# Mutations in a minibinder for D-ribose pyranase

The target is D-ribose pyranase from Pseudomonadota.

Target sequence: MKRSGILNQQLSEAVASMGHGQIMMIVDAGFPIPRDAWRVDLAIGANLPTLEQLYALIAPELIVEKVMFAAEVKEHNKPLYASLTKWFDERDFAPVTYEDTVGPLAQQAKVIVRSGALDPWGNIALVAGVDYHAYFTDPAVSVPDKFRSLMERTPFKPGAGHE

Starting minibinder: GGSAFANGGYFDPVDAKAYVKVQMNFFIFLAENPDATAEEIEAEYEIQKERLEELAEEYGFDPDNALAYLELFYDYYKDEAEAR

A model of the two together, with the target as the first chain:
């Protein structure tokens, strides 16, 4: 048995599989997952697991460079938006249309994790990033200017909260 | 219906547009009416279900996956309203 973190075998494999620029989706209980998708189906019951429970397990273990979700969430599902800002860096948010989440993003995703969530617009796409600090520790390796501002950002701590 | 949730239903772009409109309308109703009664939720569900069936006939797609998605949210929020 793993000591801590993600205990589910299929979810652990999915997170470990993510390379730079690949997309993991975390979706609601009714989401129309493409027939040929790599699916990790965790929906045990209504709101079991919740979206935030999955965020709390995934965000500490996956470097994320972009978070895409329906633009309606910020104004029309403020509890969901609050959960997103708790676990993911708002500087990486890239709102999209709801149609994009159920169509083209679902087709592009490497893996789709299904929750028990019944949150309206409860679908996000996570674009996997890399640890740029780990890549540029050798002083003989120069940092391109376009990555310098990213490396100078205040580090985001998943789950730290805002008061 | 069919395989709405069994293997993750698939929508082509035309079906996705019609389906998205109906599901969006139901989500907006829920967001704007947090104290809706079960009867009010059912009334809105019936409106969106009828609209979806009309769109499916007009555009020639199978509405089963979209109806199942709409019904999942309807069943949950109706039951929650009854428990209040």
């Amino acid at each position: 048995m793993k000591r801590s973190g993600i205990l589910n075998q299929q979810l652990s494999e999915a997170v470990a599989s993510m390379g730079h620029g690949q997309i993991m989706m975390i979706v609601d209980a009714g989401f129309p997952i493409p027939r040929d998708a790599w699916r990790v189906d965790l929906a045990i019951g209504a709101n079991l697991p919740t979206l935030e429970q999955l965020y709390a397990l995934i965000a500490p273990e996956l470097i994320v460079e972009k978070v895409m979700f329906a633009a309606e969430v910020k104004e029309h599902n403020k509890p969901l938006y609050a959960s997103l800002t708790k676990w993911f860096d708002e500087r990486d948010f890239a709102p999209v249309t709801y149609e994009d989440t159920v169509g083209p993003l679902a087709q592009q995703a490497k893996v789709i994790v299904r929750s028990g969530a019944l949150d309206p617009w409860g679908n996000i796409a996570l674009v996997a990033g890399v640890d740029y600090h780990a890549y540029f520790t050798d002083p003989a390796v120069s940092v391109p200017d376009k990555f310098r501002s990213l490396m100078e950002r205040t580090p985001f701590k998943p789950g730290a909260g805002h008061e | 219906g069919g395989s709405a949730f069994a293997n993750g239903g698939y929508f082509d772009p035309v079906d996705a547009k019609a389906y998205v409109k109906v599901q969006m309308n139901f989500f907006i109703f829920l967001a704007e009416n947090p104290d809706a009664t079960a009867e009010e939720i059912e009334a809105e569900y019936e409106i969106q279900k009828e609209r979806l069936e009309e769109l499916a006939e007009e555009y020639g797609f199978d509405p089963d996956n979209a109806l199942a998605y709409l019904e999942l949210f309807y069943d949950y929020y109706k039951d929650e309203a009854e428990a209040r």

All structures and binding effects described here are computed, not observed in experiments.

## A31Y

Binder A31, in helix 1, rests against target H76. Does A31Y help or hurt?

Prediction: It hurts. The mutant cannot be placed on the target with confidence, so its contacts are unknown. Tyrosine may be too bulky for a spot that alanine fits. The starting sequence remains the working design.

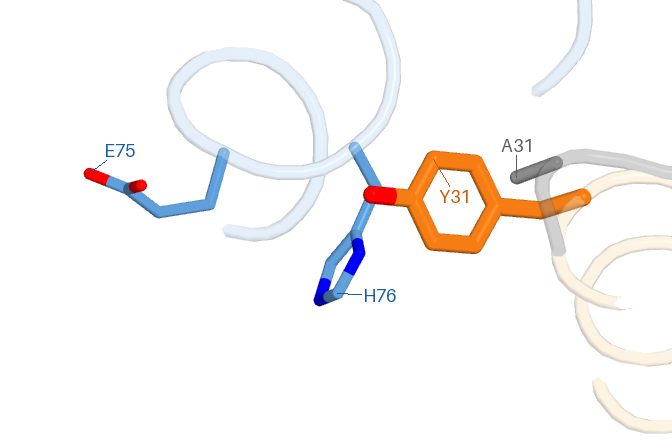
A31Y near target E75 and H76, with the old side chain gray, the new one orange and target residues blue. Each close-up shows one of several predicted models, with close polar atoms joined by dashes; the text counts only contacts that most of the models share.

## M24H

Binder M24, in helix 1, lies against target E72, Y98 and W121. Is complex formation favoured or disfavoured by M24H?

Prediction: Favoured. Histidine keeps these neighbours and adds a hydrogen bond to W121, while binder Y19 gains contact with target P32. A ring that can both pack and hydrogen-bond seems to suit this partly aromatic, partly polar site. M24H joins the working design.

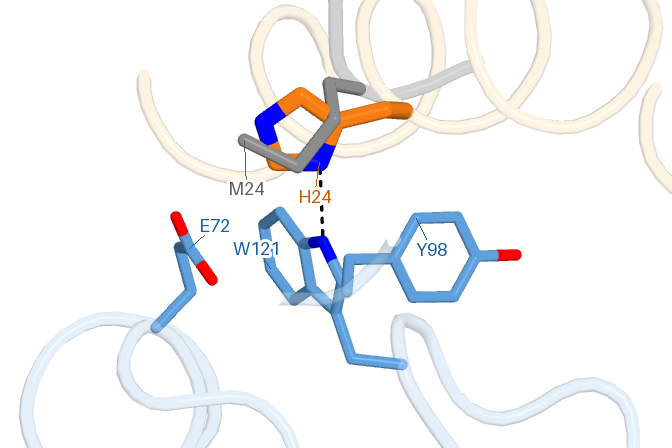
M24H with target E72, Y98 and W121.

## V20I

Binder V20, in helix 1, touches target Y98, E99 and V102. Is there any binding benefit from V20I?

Prediction: No benefit, no harm. Isoleucine still meets E99 and V102 but loses Y98, so the extra carbon appears to buy no useful packing. Valine stays.

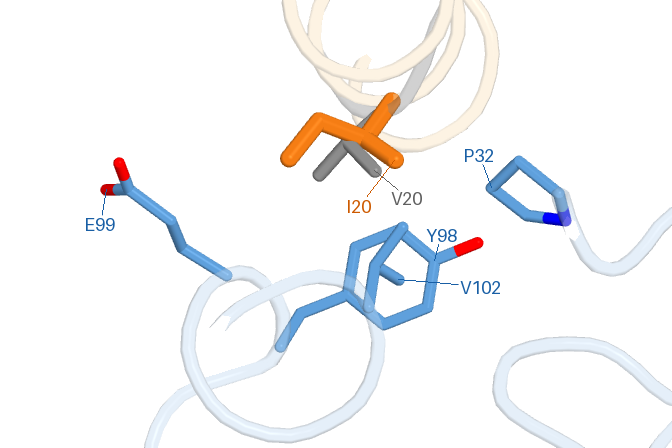
V20I with target P32, Y98, E99 and V102.

## F11L and F73L

Binder F11, in a loop, sits on target P32, and binder F73, in helix 3, meets target D28 and L118. Would F11L with F73L tighten or loosen the grip?

Prediction: Loosen it. L11 only grazes P32, and L73 keeps L118 but loses D28. Leucine probably covers less surface than either ring, though the cost cannot be divided between the mutations. Both are dropped.

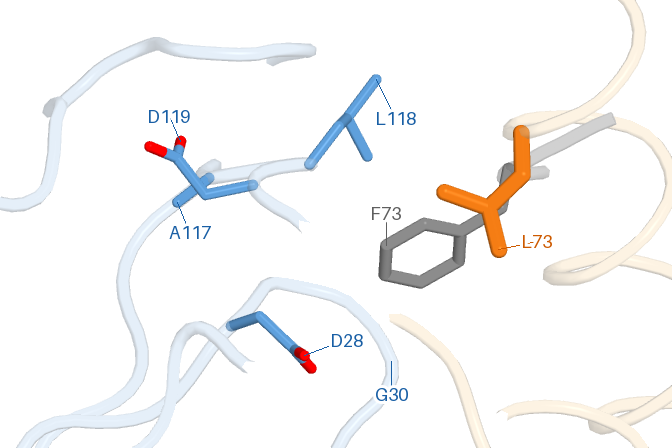
F73L with target D28, G30, A117, L118 and D119.

## F73A

Binder F73 spans target D28 and L118. What does F73A alone do to binding?

Prediction: It impairs binding severely, and no reliable binding arrangement emerges. Cutting the ring back to a methyl group probably leaves a gap against these target loops. The working design keeps F73.

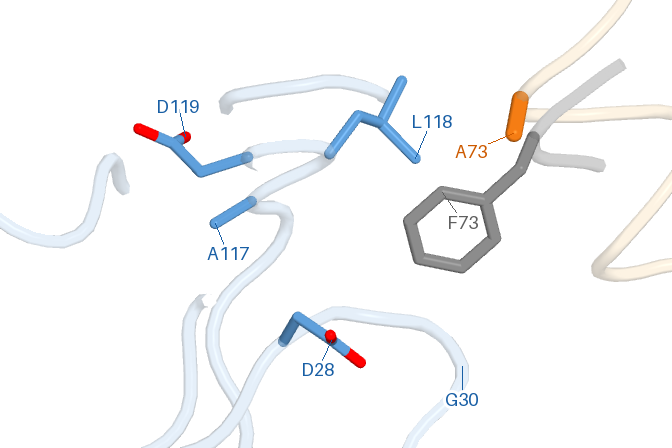
F73A with target D28, G30, A117, L118 and D119.

## A31L

In the working design, binder A31 touches target H76 and W121. How does the A31L mutant compare?

Prediction: It probably underperforms. Leucine meets the same residues, so the contacts alone do not explain the decline. Taken with A31Y, the result suggests limited room here. Alanine stays.

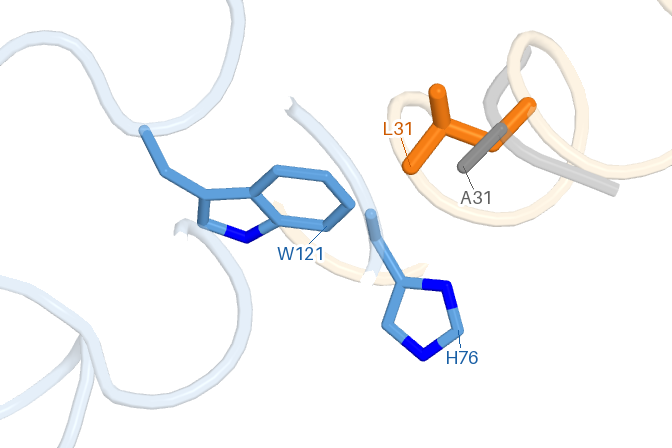
A31L with target H76 and W121.

## V20A

Binder V20 lies against target Y98, E99 and V102. Does V20A help or hurt?

Prediction: It helps. Alanine reaches the same residues with less bulk. It also favours helices more than the β-branched valine and isoleucine do, which may account for a gain that the contacts leave unexplained. V20A is carried forward.

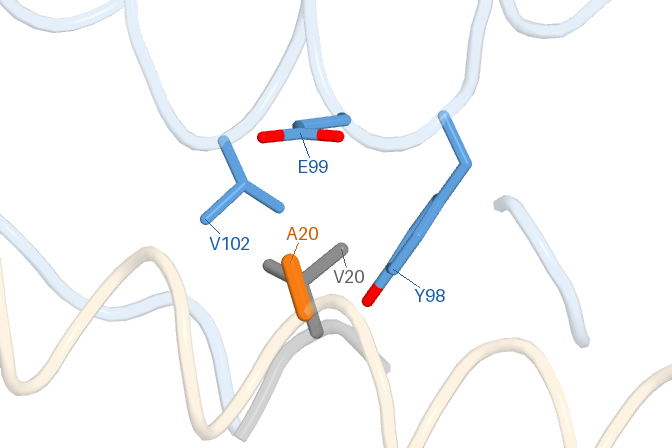
V20A with target Y98, E99 and V102.

## E42R and E50R

Binder E42 and E50, in helix 2, have no lasting contact with the target. Is complex formation favoured or disfavoured by E42R with E50R?

Prediction: Favoured. Neither arginine makes steady contact either, so direct interactions offer no explanation. Reducing the binder's negative charge might alter long-range electrostatics or the stability of its fold. Neither mutation can be credited alone, and both enter the working design.

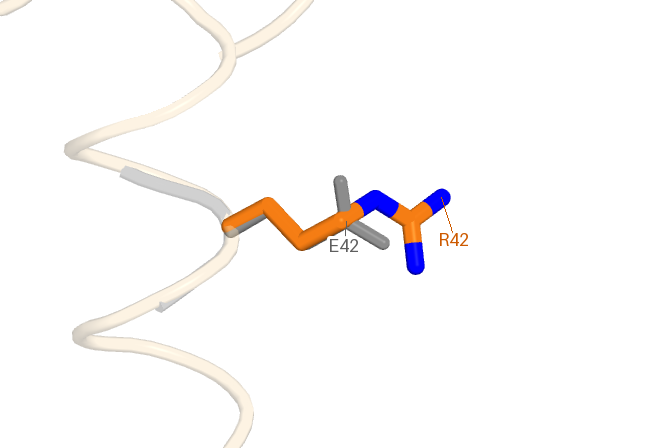
E42R, with no target residue close enough to be drawn.

## Y10R and F73L

Binder Y10, in a loop, lies along target I33, P34, R35 and R39, while binder F73 touches target D28, G30 and L118. Is there any binding benefit from Y10R with F73L?

Prediction: None. The pair is a serious liability. R10 has no steady partner, and L73 retains only L118. The binder shifts, its Y69 gaining target D28, A29 and L118 and its Y77 leaving target P120. The target's arginines may repel R10, and leucine may underfill its site, but their shares of the loss are unknown. Neither is kept.

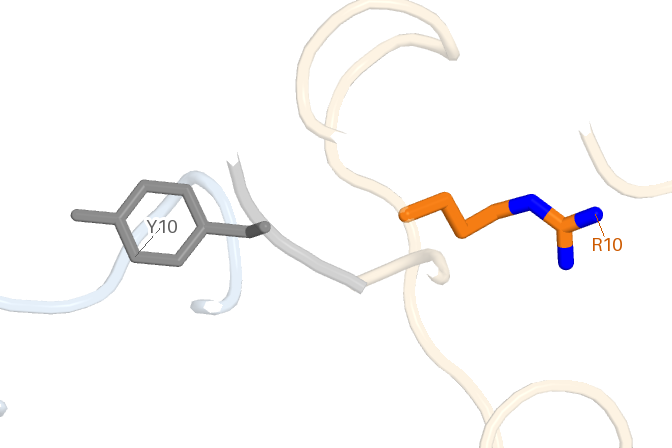
Y10R, with the old binder laid onto the new pose and no target residue near enough to draw.

## H24N

Binder H24 nestles against target E72, Y98 and W121 and hydrogen-bonds to W121. Would H24N tighten or loosen the grip?

Prediction: Loosen it. Asparagine hydrogen-bonds to E72 and W121 and still touches Y98, but the binder moves. Its Y19 gains target V102, and its Y69 bonds to target D28. Meanwhile its loop loses the Y10 contact with target R39, the F11 backbone bond to target I33 and the D12 salt bridge to target R35. Hydrogen bonding seems insufficient without the ring's packing. H24 stays.

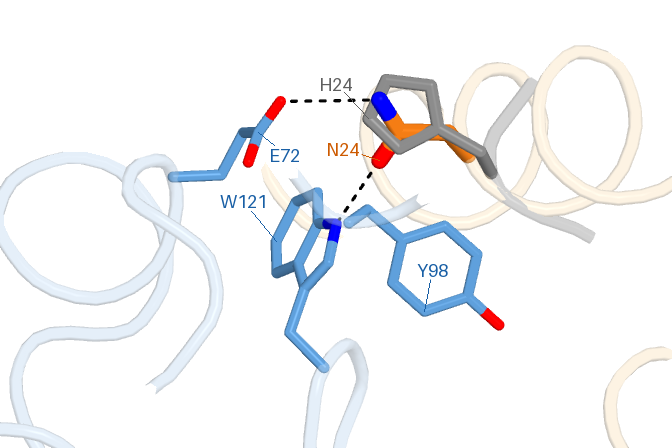
H24N with target E72, Y98 and W121.

## I28Q

Binder I28, in helix 1, leans on target W121. What does I28Q do to binding?

Prediction: It leaves binding about unchanged. Glutamine only brushes E72, H76 and W121, which suggests that close hydrophobic packing matters little at this position. The working design retains I28.

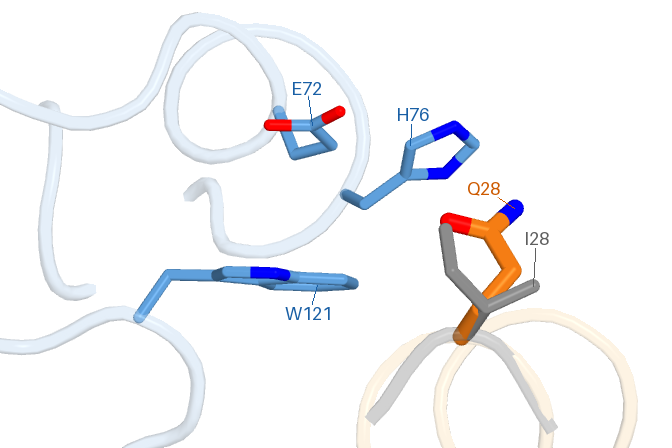
I28Q with target E72, H76 and W121.

## Y77F

Binder Y77, in helix 3, hydrogen-bonds to the backbone of target L118 and rests on target P120. How does the Y77F mutant compare with the working design?

Prediction: It probably underperforms. The ring stays on P120, but the bond disappears with the hydroxyl. The binder's loop also loses the same links to target I33, R35 and R39 as in H24N. The hydroxyl may help hold the whole binder in register. Y77 stays.

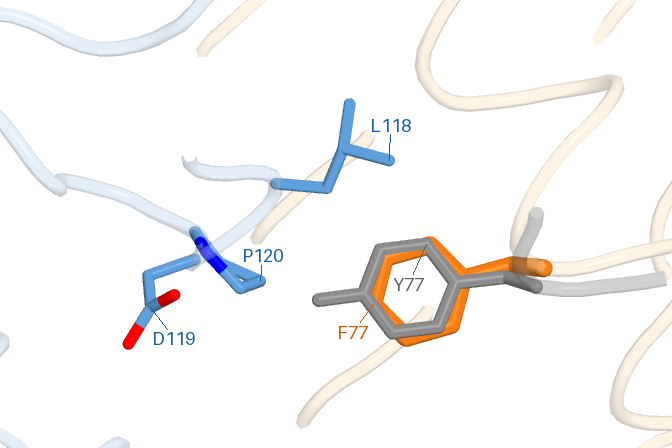
Y77F with target L118, D119 and P120.

## A20I and F73Y

Binder A20 touches target Y98 and V102, and binder F73 meets target D28, G30 and L118. Does A20I with F73Y help or hurt?

Prediction: It hurts badly, although Y73 hydrogen-bonds to D28 and the G30 backbone while packing against G30 and L118. I20 trades Y98 for E99, and binder Q23 and F27 also lose target Y98. Isoleucine may push helix 1 away, and the new bonds may not repay the cost of burying a hydroxyl. The effects are not separated here, and both mutations are dropped.

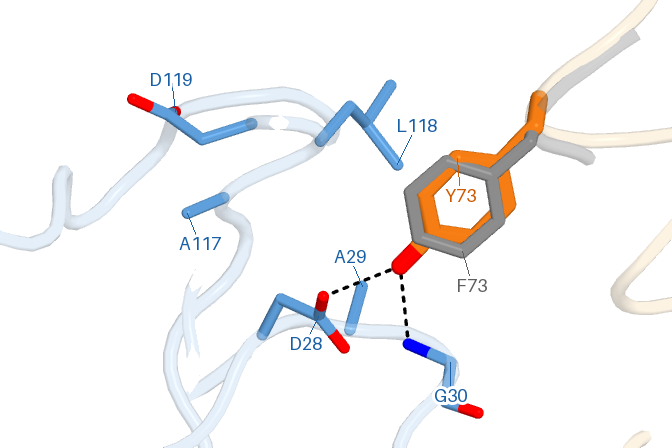
F73Y with target D28, A29, G30, A117, L118 and D119.

## H24I and F73I

Binder H24 contacts target E72, Y98 and W121, bonding to the last, while binder F73 covers target D28, G30 and L118. Is complex formation favoured or disfavoured by H24I with F73I?

Prediction: Strongly disfavoured. The modelled complex is too uncertain to assign contacts. Isoleucine offers neither a flat ring nor a hydrogen-bonding side chain, so either site, or both, could suffer. The working design is unchanged.

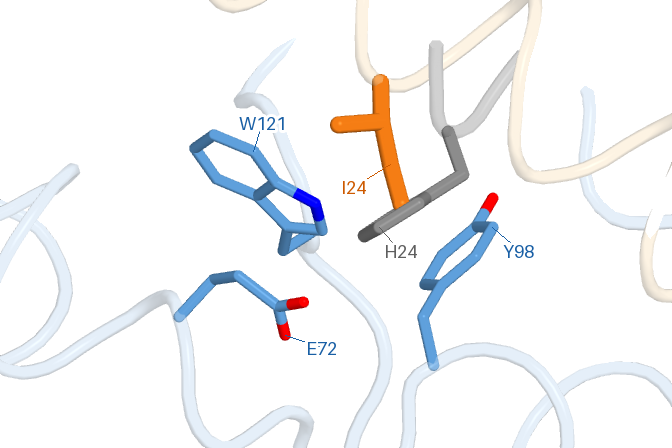
H24I with target E72, Y98 and W121.

## Y19F

Binder Y19, in helix 1, hydrogen-bonds to the backbone of target G30 and lies on target P32. Is there any binding benefit from Y19F?

Prediction: None. It is a liability. Phenylalanine touches P32 and V102 but cannot bond to G30. Binder Y69 gains hydrogen bonds to target D28 and Y98, yet the binder's loop again loses links to target I33, R35 and R39. As with Y77, a hydroxyl bound to the target backbone seems to steady the interface. Y19 stays.

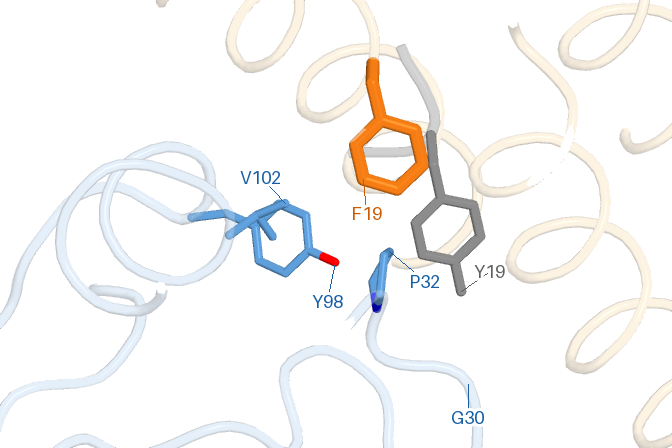
Y19F with target G30, P32, Y98 and V102.

## G9L and F27Y

Binder G9, in a loop, hydrogen-bonds through its backbone to target R39. Binder F27, in helix 1, sits against target Y98, P120 and W121. Would G9L with F27Y tighten or loosen the grip?

Prediction: Neither, likely. Both positions keep their contacts, plausibly because one works through its backbone and the other retains its ring. Binder Y10 loses target R39 but gains a hydrogen bond to target R35. Neither mutation is adopted.

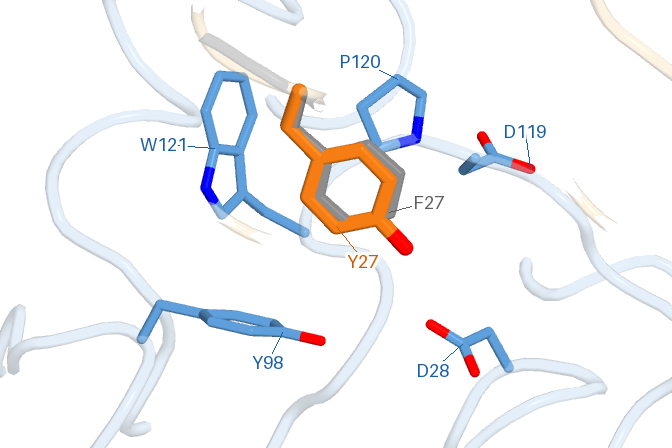
F27Y with target D28, Y98, D119, P120 and W121.

## Y76M

Binder Y76, in helix 3, hydrogen-bonds to target N47 and presses against target L118. What does Y76M do to binding?

Prediction: It impairs binding severely. Methionine keeps L118 but loses the N47 bond, and the binder shifts. Its Y69 picks up target D28 and P32, while its loop gives up links to target I33, R35 and R39. Tyrosine's rigid ring and polar tip probably anchor helix 3 in a way that flexible methionine cannot. Y76 stays.

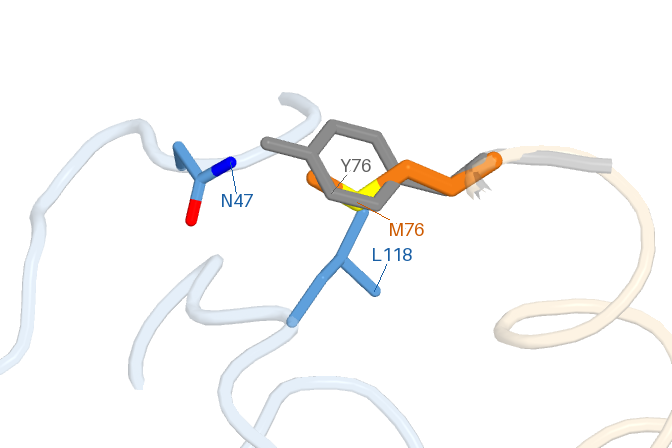
Y76M with target N47 and L118.

## The final design

The best design combines M24H, V20A, E42R and E50R. It is predicted to bind far better than the starting design, with a confidently modelled interface.

Final sequence: GGSAFANGGYFDPVDAKAYAKVQHNFFIFLAENPDATAEEIRAEYEIQKRRLEELAEEYGFDPDNALAYLELFYDYYKDEAEAR

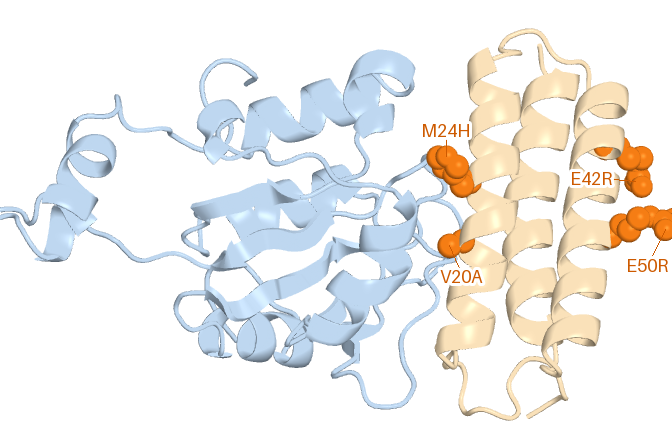
The final complex, with the target pale blue, the binder pale orange and side chains that differ from the start as orange spheres.

## What does this target want from a binder?

In helix 1, the predictions favor histidine at 24, packing and hydrogen-bonding at target W121, and alanine at 20 and 31. An aromatic ring at 27 covers target Y98, P120 and W121, while 28 tolerates glutamine.

In helix 3, they favor phenylalanine at 73, against target D28, G30 and L118. Every mutant replacing it fares worse, though only alanine is tested alone. Binder Y19, Y76 and Y77 are best kept as tyrosines, bonding respectively to the target's G30 backbone, N47 and L118 backbone.

The binder's loop from G9 to D12 follows the target from P32 to R35 and reaches R39, using aromatic packing, backbone bonds and a salt bridge. Several weaker mutants lose part of this attachment. Away from the interface, arginines at binder 42 and 50 are favored as a pair, for uncertain reasons.

The predictions argue against adding bulk at 31, shrinking 73, removing the anchoring hydroxyls, or accepting new hydrogen bonds at the expense of established packing.